# A nanobody against a halobacterial Amphi-Trp protein

The target was an Amphi-Trp domain-containing protein from Halobacteria.

Target sequence: MTTDEDTTASAVTVSYRPATERVRQELQTPSYRGYLRKAQRGRVAVGDEWSEFVSCGCGTTEDVELRVERIEGGSAIGTETAFEFVSRTEPRA

Starting nanobody, numbered sequentially along the chain: EVQLQESGGGLVQAGGSLRLSCAASGRTSSVYFMGWFRQAPGKEREFVAEIFPESGSPYYADSVKGRFTISRDNAKNTVYLQMNSLKPEDTAVYYCAAKDYSSGEYVYWGQGTQVTVSS

In silico complex, binder last:
């Protein structure tokens, strides 16, 4: 039986909320992406939800809700996994 | 580029149901959210619902949660909006939209389909 559960994913697409500028900017930094690879190392599945933070630069943090939407090339997050972040629409009304 | 075509709008009594469809064509691989927005006369366009077609993960505005369901049929590149328990306040032109990966914004829009809910 062949499984790809131990294969490192080449890319993982993650949706996020809130779609603030601070969150968007922080998620694109190499340091945050590196943190996330370490924090979420191991098996990943579509539908996984991660409760995270981003730093706001003034000694505060902003909570970020992340959800795995797509996995390519494997089933586990490792040091080579690329993240693609997509924003969710804020439910204003 | 992506083309979107809505269908399914019409006139319905309060408490009724209606199902909207949005067929996508073109370079749909560049799209990762599809959604529904609506605009009533004299009001700003507002978000209704969105779905990530590959995962099927749906997200809703608070005003429609529990009444509307977004879904998709990936074989047809089509998303649906099932609208139940309709109210006169739901009267609007409903637009399908698609969020482009490279911009991170809803940049593809349909022409709209009118939904009118009579009391």
């Amino acid at each position: 039986m062949t499984t790809d559960e131990d294969t490192t994913a080449s890319a993982v697409t993650v949706s996020y909320r809130p779609a603030t500028e601070r969150v968007r900017q922080e998620l694109q930094t190499p340091s945050y992406r590196g943190y996330l690879r370490k924090a979420q190392r191991g098996r990943v599945a579509v539908g996984d939800e991660w409760s995270e933070f981003v730093s706001c630069g003034c000694g505060t943090t902003e909570d970020v809700e992340l959800r795995v939407e797509r996995i390519e090339g494997g089933s586990a997050i490792g040091t080579e996994t690329a993240f693609e972040f997509v924003s969710r629409t804020e439910p204003r009304a | 580029e992506v083309q979107l075509q809505e269908s399914g709008g019409g006139l319905v009594q309060a408490g009724g149901s209606l199902r909207l469809s949005c067929a996508a064509s073109g370079r749909t691989s560049s799209v990762y959210f599809m959604g529904w927005f609506r605009q009533a006369p004299g009001k700003e366009r507002e978000f209704v619902a969105e779905i990530f077609p590959e995962s099927g993960s749906p997200y809703y505005a608070d005003s429609v949660k529990g009444r509307f369901t977004i879904s998709r049929d990936n074989a047809k590149n089509t998303v649906y909006l099932q609208m139940n328990s309709l109210k006169p306040e739901d009267t609007a032109v409903y637009y399908c939209a698609a969020k482009d990966y490279s911009s991170g914004e809803y940049v593809y829009w349909g022409q709209g389909t009118q939904v009118t809910v009579s009391s």

All structures and effects on binding described here came from a prediction model's assessment of the interface, and none was measured.

## CDR2 and CDR3 at the edges of the site

The first variant changed the nanobody's Phe52 to Arg and Glu54 to Leu, and was predicted to impair binding severely. In CDR2, Phe52 had rested against the target's Thr13, Glu69 and Arg70, while Glu54 formed a salt bridge with Arg70. The variant could not be placed reliably on the target. It had removed a negative charge and added a positive one beside the same arginine, a plausible source of trouble. The starting design remained the baseline.

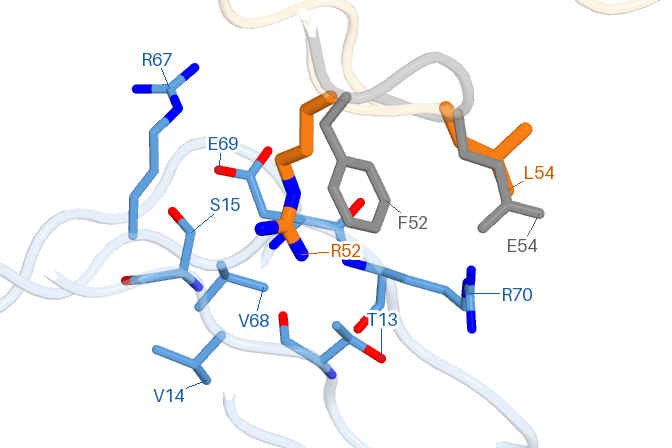
Phe52 to Arg and Glu54 to Leu are overlaid on the baseline pose near target Thr13, Glu69 and Arg70, with old side chains gray, new ones orange and target residues blue. Dashes in these pictures mark polar contacts in a single prediction; the text follows the consensus of the predictions, so the two can differ.

Pro53 to Val in CDR2, together with Tyr101 to Glu in CDR3, was predicted to impair binding sharply. Pro53 had made no lasting contact, whereas Tyr101 had leaned on the target's Glu84. No dependable pose emerged. Lost ring packing or a looser CDR2 could have mattered in this background, but the contacts did not settle the cause.

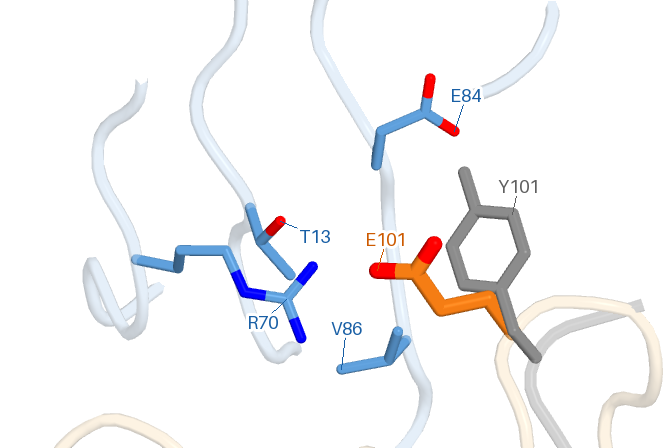
Tyr101 to Glu is overlaid on the baseline pose near target Arg70, Glu84 and Val86.

A large predicted loss of binding followed Glu50 to Ser with Phe52 to Lys. Glu50, at the base of CDR2, had lain against the target's Arg88 and Thr89 and hydrogen-bonded to both the side chain and backbone of Thr89. Serine was probably too short to do the same, and lysine offered no flat surface to replace the ring at 52. The model found no convincing arrangement for the complex.

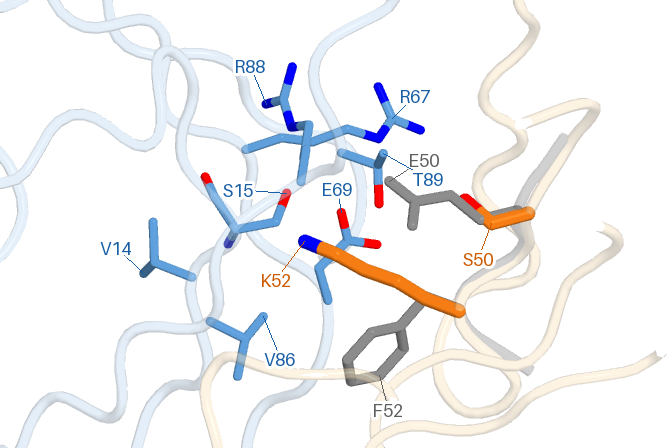
Glu50 to Ser and Phe52 to Lys are overlaid on the baseline pose near target Glu69, Arg88 and Thr89.

Changing Glu50 to Lys and Gly104 to Arg was also predicted to impair binding greatly, leaving the pose uncertain. Lysine had the length that serine lacked, but it could not accept hydrogen bonds as a carboxylate does, and it brought positive charge toward the target's Arg88. Gly104 in CDR3 had only grazed the target's Ser87, though a bulky replacement might still have disturbed the loop.

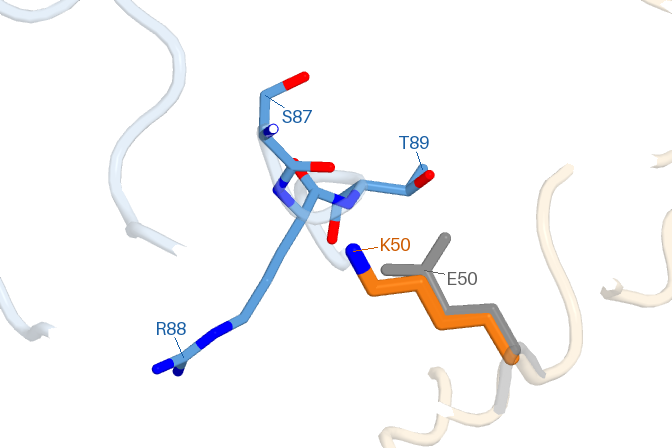
Glu50 to Lys is overlaid on the baseline pose beside target Ser87, Arg88 and Thr89.

The CDR3 pair Lys99 to Ser and Tyr101 to Asn was predicted to impair binding heavily. Lys99 had reached the target's Ser87, hydrogen-bonding to its backbone and side chain, and Tyr101 had covered part of Glu84. Both replacements were polar but much smaller, so they may have fallen short of the target. No reliable complex was obtained.

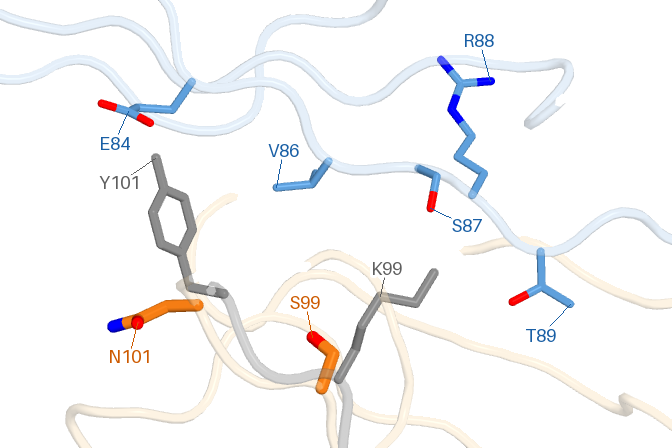
Lys99 to Ser and Tyr101 to Asn are overlaid on the baseline pose near target Glu84, Val86 and Ser87.

## Around the target's Arg67 and Glu69

With Ser57 to Asp and Tyr106 to Leu, predicted binding fell steeply. Ser57 in CDR2 had hydrogen-bonded to the target's Glu69, while Tyr106 in CDR3 merely brushed Thr89. The variant had no well-defined pose. A likely difficulty was that aspartate, normally charged, could not donate the serine's hydrogen bond and would repel Glu69.

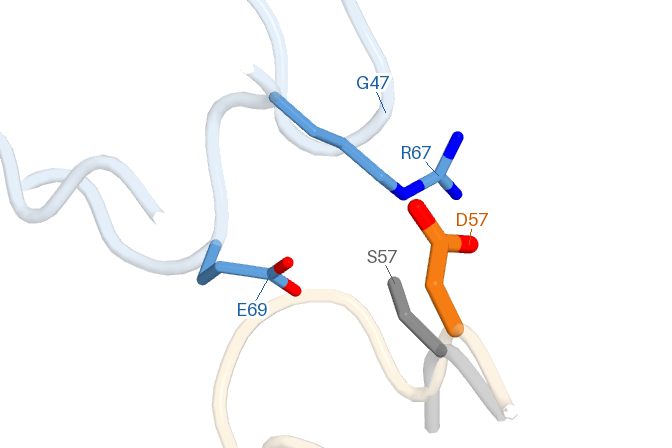
Ser57 to Asp is overlaid on the baseline pose near target Arg67 and Glu69.

Tyr59 to Phe, combined with Lys99 to Thr, was predicted to impair binding markedly. Tyr59 in CDR2 had hydrogen-bonded to the target's Ser15 and Glu69 and lain against Arg67 and Arg88. Phenylalanine kept the ring but left no polar group for this charged surroundings, and threonine, like serine, probably could not reach the target's Ser87. Either mutation could have explained why no trustworthy pose was found.

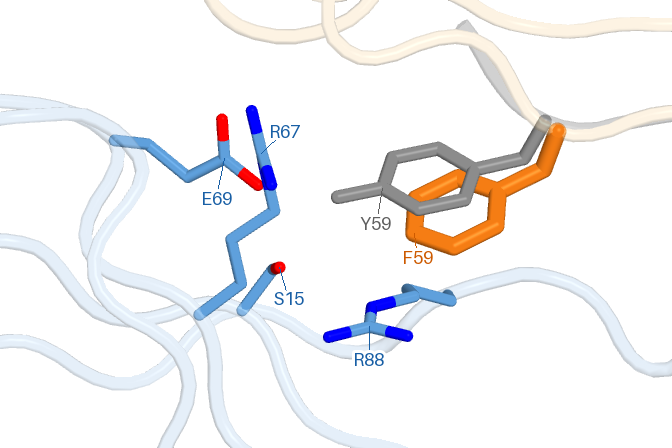
Tyr59 to Phe is overlaid on the baseline pose among target Ser15, Arg67, Glu69 and Arg88.

The next variant carried Phe52 to Tyr and Tyr101 to Glu, and was predicted to impair binding severely. It could not be positioned with confidence. The added hydroxyl at 52 might have crowded the spot by the target's Thr13, Glu69 and Arg70, but the aromatic contact with Glu84 was removed at the same time, and the effects could not be separated.

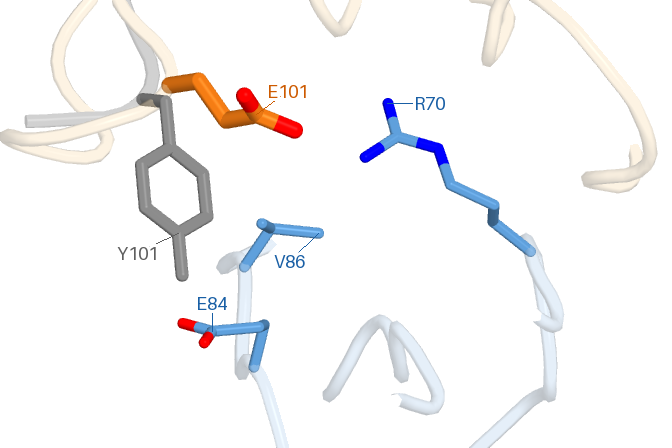
Tyr101 to Glu is overlaid on the baseline pose, with target Arg70, Glu84 and Val86 drawn.

Ser29 to Phe with Tyr59 to Asp was predicted to improve binding. Position 29 in CDR1 made no persistent contact with either side chain. Asp59 gave up the tyrosine's hydrogen bonds and instead formed salt bridges with the target's Arg17, Arg67 and Arg88. The nanobody's framework residue Asp62 also gained a backbone-to-backbone hydrogen bond with the target's Pro91. A carboxylate amid clustered arginines was the likeliest explanation, although an indirect contribution from Phe29 could not be excluded. Both mutations were carried into the new baseline.

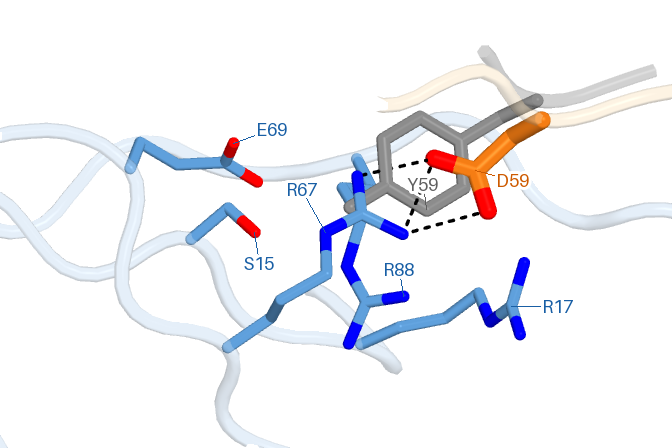
Tyr59 to Asp is shown among target Arg17, Arg67 and Arg88, with Ser15 and Glu69 nearby.

## CDR1 and the neighboring polar contacts

On this baseline, Val31 to Ile and Lys99 to Arg were predicted to impair binding greatly. Position 31 in CDR1 stayed clear of the target. Arg99 kept the hydrogen bond to the backbone of the target's Ser87 but lost the one to its side chain. In CDR1, Tyr32 came away from the target's Val86, and Phe33 from Ser15 and Arg88, which Phe52 now touched instead. The extra bulk may have unsettled the aromatic packing, even though the charge at 99 was preserved.

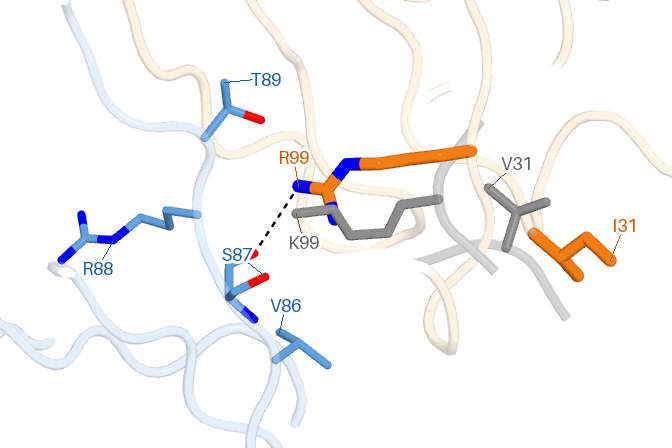
Lys99 to Arg and Val31 to Ile are shown with target Val86, Ser87, Arg88 and Thr89.

Replacing Glu54 with Tyr and Ser57 with Ala brought a large predicted impairment of binding. Glu54 had paired with the target's Arg70, and Ser57 had hydrogen-bonded to Glu69 while resting on Arg67. Tyrosine could not make that salt bridge, nor alanine that hydrogen bond. Their combined loss plausibly accounted for the lack of a credible pose.

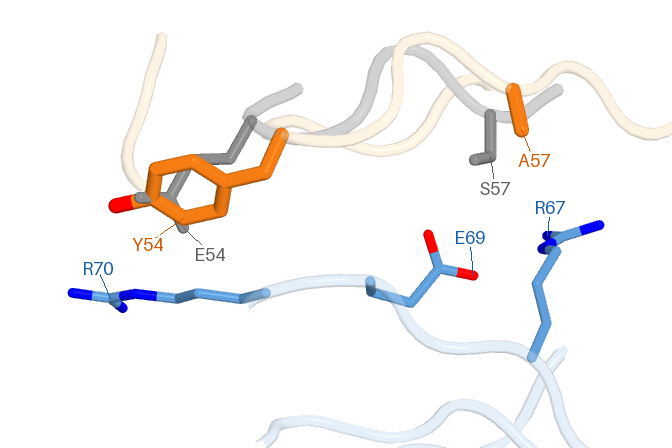
Glu54 to Tyr and Ser57 to Ala are shown near target Arg67, Glu69 and Arg70.

Ser55 to His alongside Ser57 to Asp was predicted to impair binding sharply. Both CDR2 serines had hydrogen-bonded to the target's Glu69. Histidine can donate such a bond but may have been too large here, and aspartate again set like charges together. The model did not settle on a binding mode.

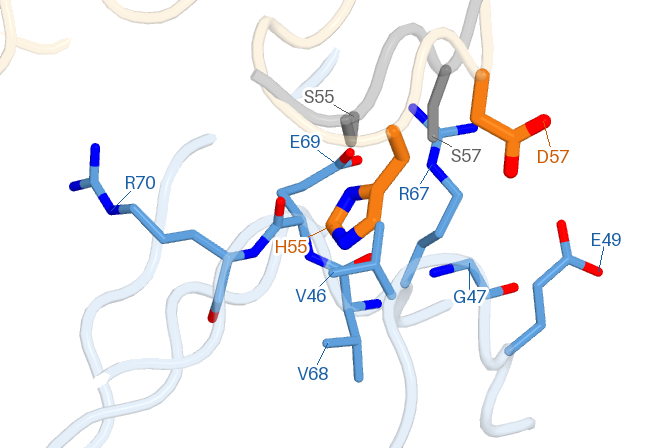
Ser55 to His and Ser57 to Asp are overlaid on the baseline pose near target Arg67, Glu69 and Arg70.

Predicted binding dropped heavily with Tyr32 to Leu and Asp59 to Ser. In the baseline, Tyr32 hydrogen-bonded to the target's Glu84 and packed against Val86, and leucine could at best have kept the packing. Serine was small and polar like Asp59 but had no charge to offer the target's arginines. No reliable pose remained, consistent with a role for that charge, though the leucine could have shared the blame.

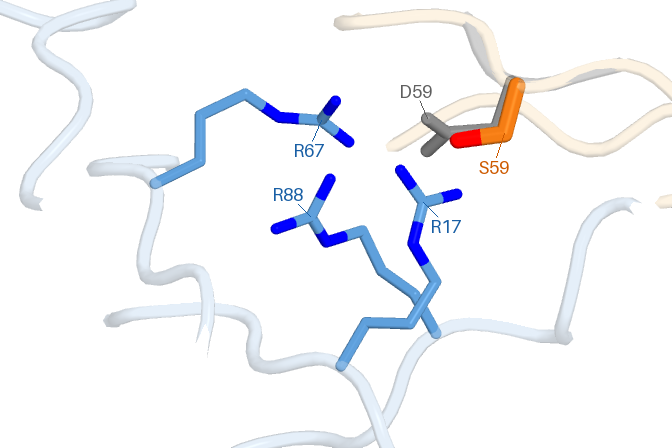
Asp59 to Ser is overlaid on the baseline pose among target Arg17, Arg67 and Arg88.

Ser57 to Arg, paired with Gly104 to Asp, was predicted to impair binding severely, and the placement was again uncertain. Arginine might in principle have paired with the target's Glu69, but it was far larger than serine and would also have sat beside Arg67. The mutation at 104, on the fringe of the interface near the target's Ser87, may separately have restricted a loop that depended on glycine's flexibility.

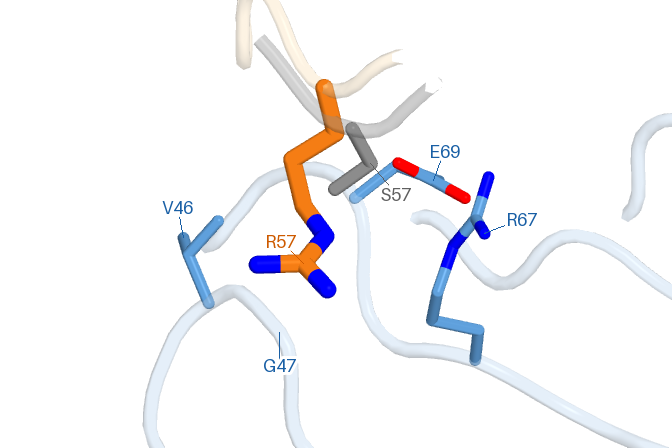
Ser57 to Arg is shown near target Val46, Arg67 and Glu69.

## The aromatic positions and their neighbors

Pro53 to Val and Tyr101 to Glu came up again, now with Phe29 and Asp59 present, and were predicted to improve binding. Tyr101 had only skimmed the target's Glu84 in this baseline, and neither Glu101 nor Val53 made a lasting contact. Phe33 lost its packing on the target's Ser15, and Lys99 its hydrogen bond to the Ser87 side chain, so the contacts did not explain the gain. Perhaps the tyrosine had become dispensable once Asp59 anchored the complex. The same pair had been strongly unfavorable in the starting design, showing how much a prediction could depend on background. This variant became the baseline.

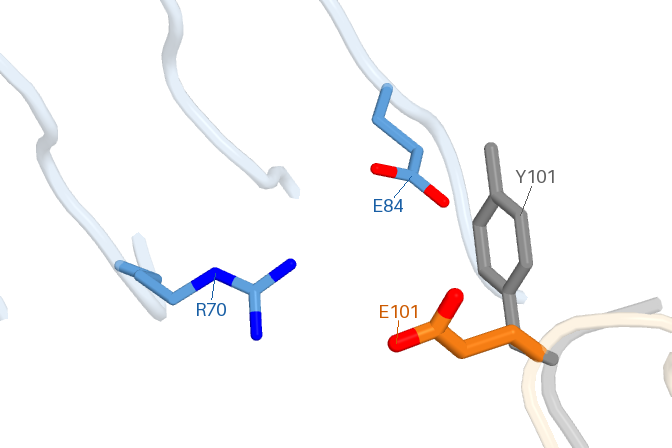
Tyr101 to Glu is shown with target Arg70 and Glu84.

Phe52 to Tyr with the reversion of Asp59 to Tyr was predicted to impair binding greatly. Tyr52 lay against the target's Glu69 as the phenylalanine had. Tyr59 recovered its hydrogen bonds to Ser15 and Glu69 and packed on Arg88, but the salt bridges vanished and the nanobody shifted. Tyr32 lost its bond to the target's Glu84, Phe33 left Arg88, and Asp62 parted from Pro91. This suggested that Asp59 helped set the whole orientation, although Tyr52 may have contributed to the shift.

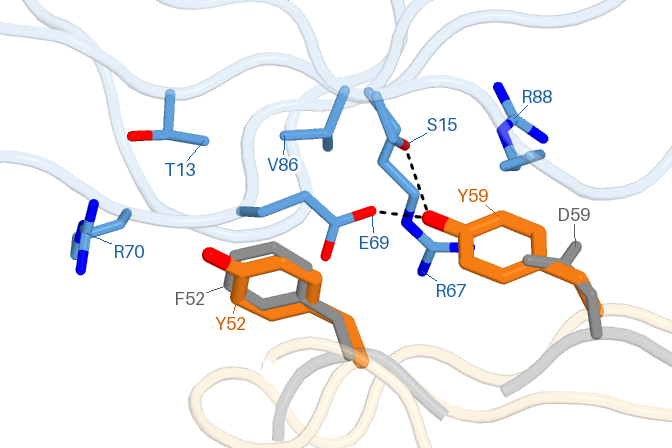
Asp59 to Tyr and Phe52 to Tyr are shown near target Ser15, Arg67, Glu69 and Arg88.

A large predicted impairment of binding accompanied Tyr32 to His and Pro58 to Val. Tyr32 had hydrogen-bonded to the target's Arg70 and Glu84 while packing on Val86, and histidine kept only the bond to Arg70. Position 58 in CDR2 just brushed the target's Arg67 before and after. The smaller ring probably could not span the site, though losing the proline's rigidity may also have mattered. The baseline stayed unchanged.

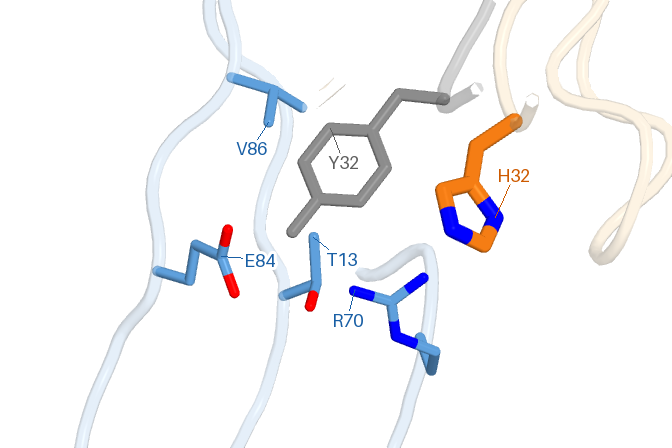
Tyr32 to His is shown near target Arg70, Glu84 and Val86.

## The interface as a whole

The best design carried Ser29 to Phe, Pro53 to Val, Tyr59 to Asp and Tyr101 to Glu. Its interface was modelled with confidence, and it was predicted to bind far better than the starting nanobody.

Final sequence: EVQLQESGGGLVQAGGSLRLSCAASGRTFSVYFMGWFRQAPGKEREFVAEIFVESGSPDYADSVKGRFTISRDNAKNTVYLQMNSLKPEDTAVYYCAAKDESSGEYVYWGQGTQVTVSS

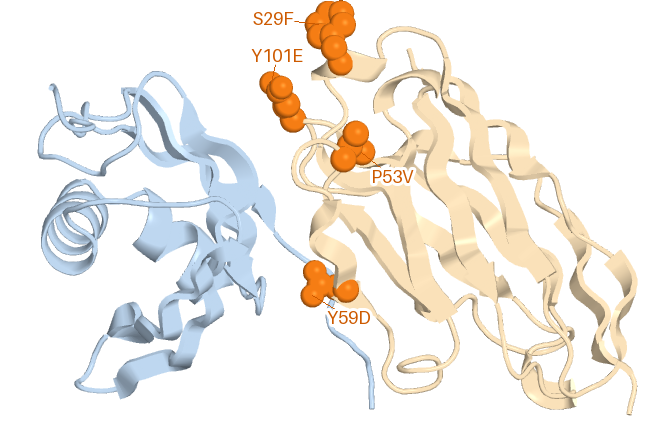
The final complex is shown with the target pale blue, the nanobody pale orange and the side chains that differ from the start as orange spheres.

Because mutations always came in pairs, preferences at individual positions remained inferences. The predictions favored acidic nanobody side chains facing the target's arginines: Asp59 among Arg17, Arg67 and Arg88, and Glu54 against Arg70. They also favored Glu50 for hydrogen bonding to the target's Thr89, and small hydroxyl donors, Ser55 and Ser57, at its Glu69.

Around these, the favored nanobody kept Tyr32 spanning the target's Arg70, Glu84 and Val86, Phe33 on Val86 and Arg88, and Phe52 on Glu69. Lys99 reached the backbone of Ser87, while framework Phe47 and Asp62 met the target's Thr89 and Pro91. Positions 29, 53 and 101 made no steady contact, and the mutations at 53 and 101 were favored only with Phe29 and Asp59 in place.

The predictions argued against removing the acids at 50, 54 or 59, putting positive charge at 50 or 52, or giving up the serines beside the target's Glu69. Even modest swaps called for caution, since variants with histidine at 32, tyrosine at 52 or arginine at 99 were all predicted to bind much less well.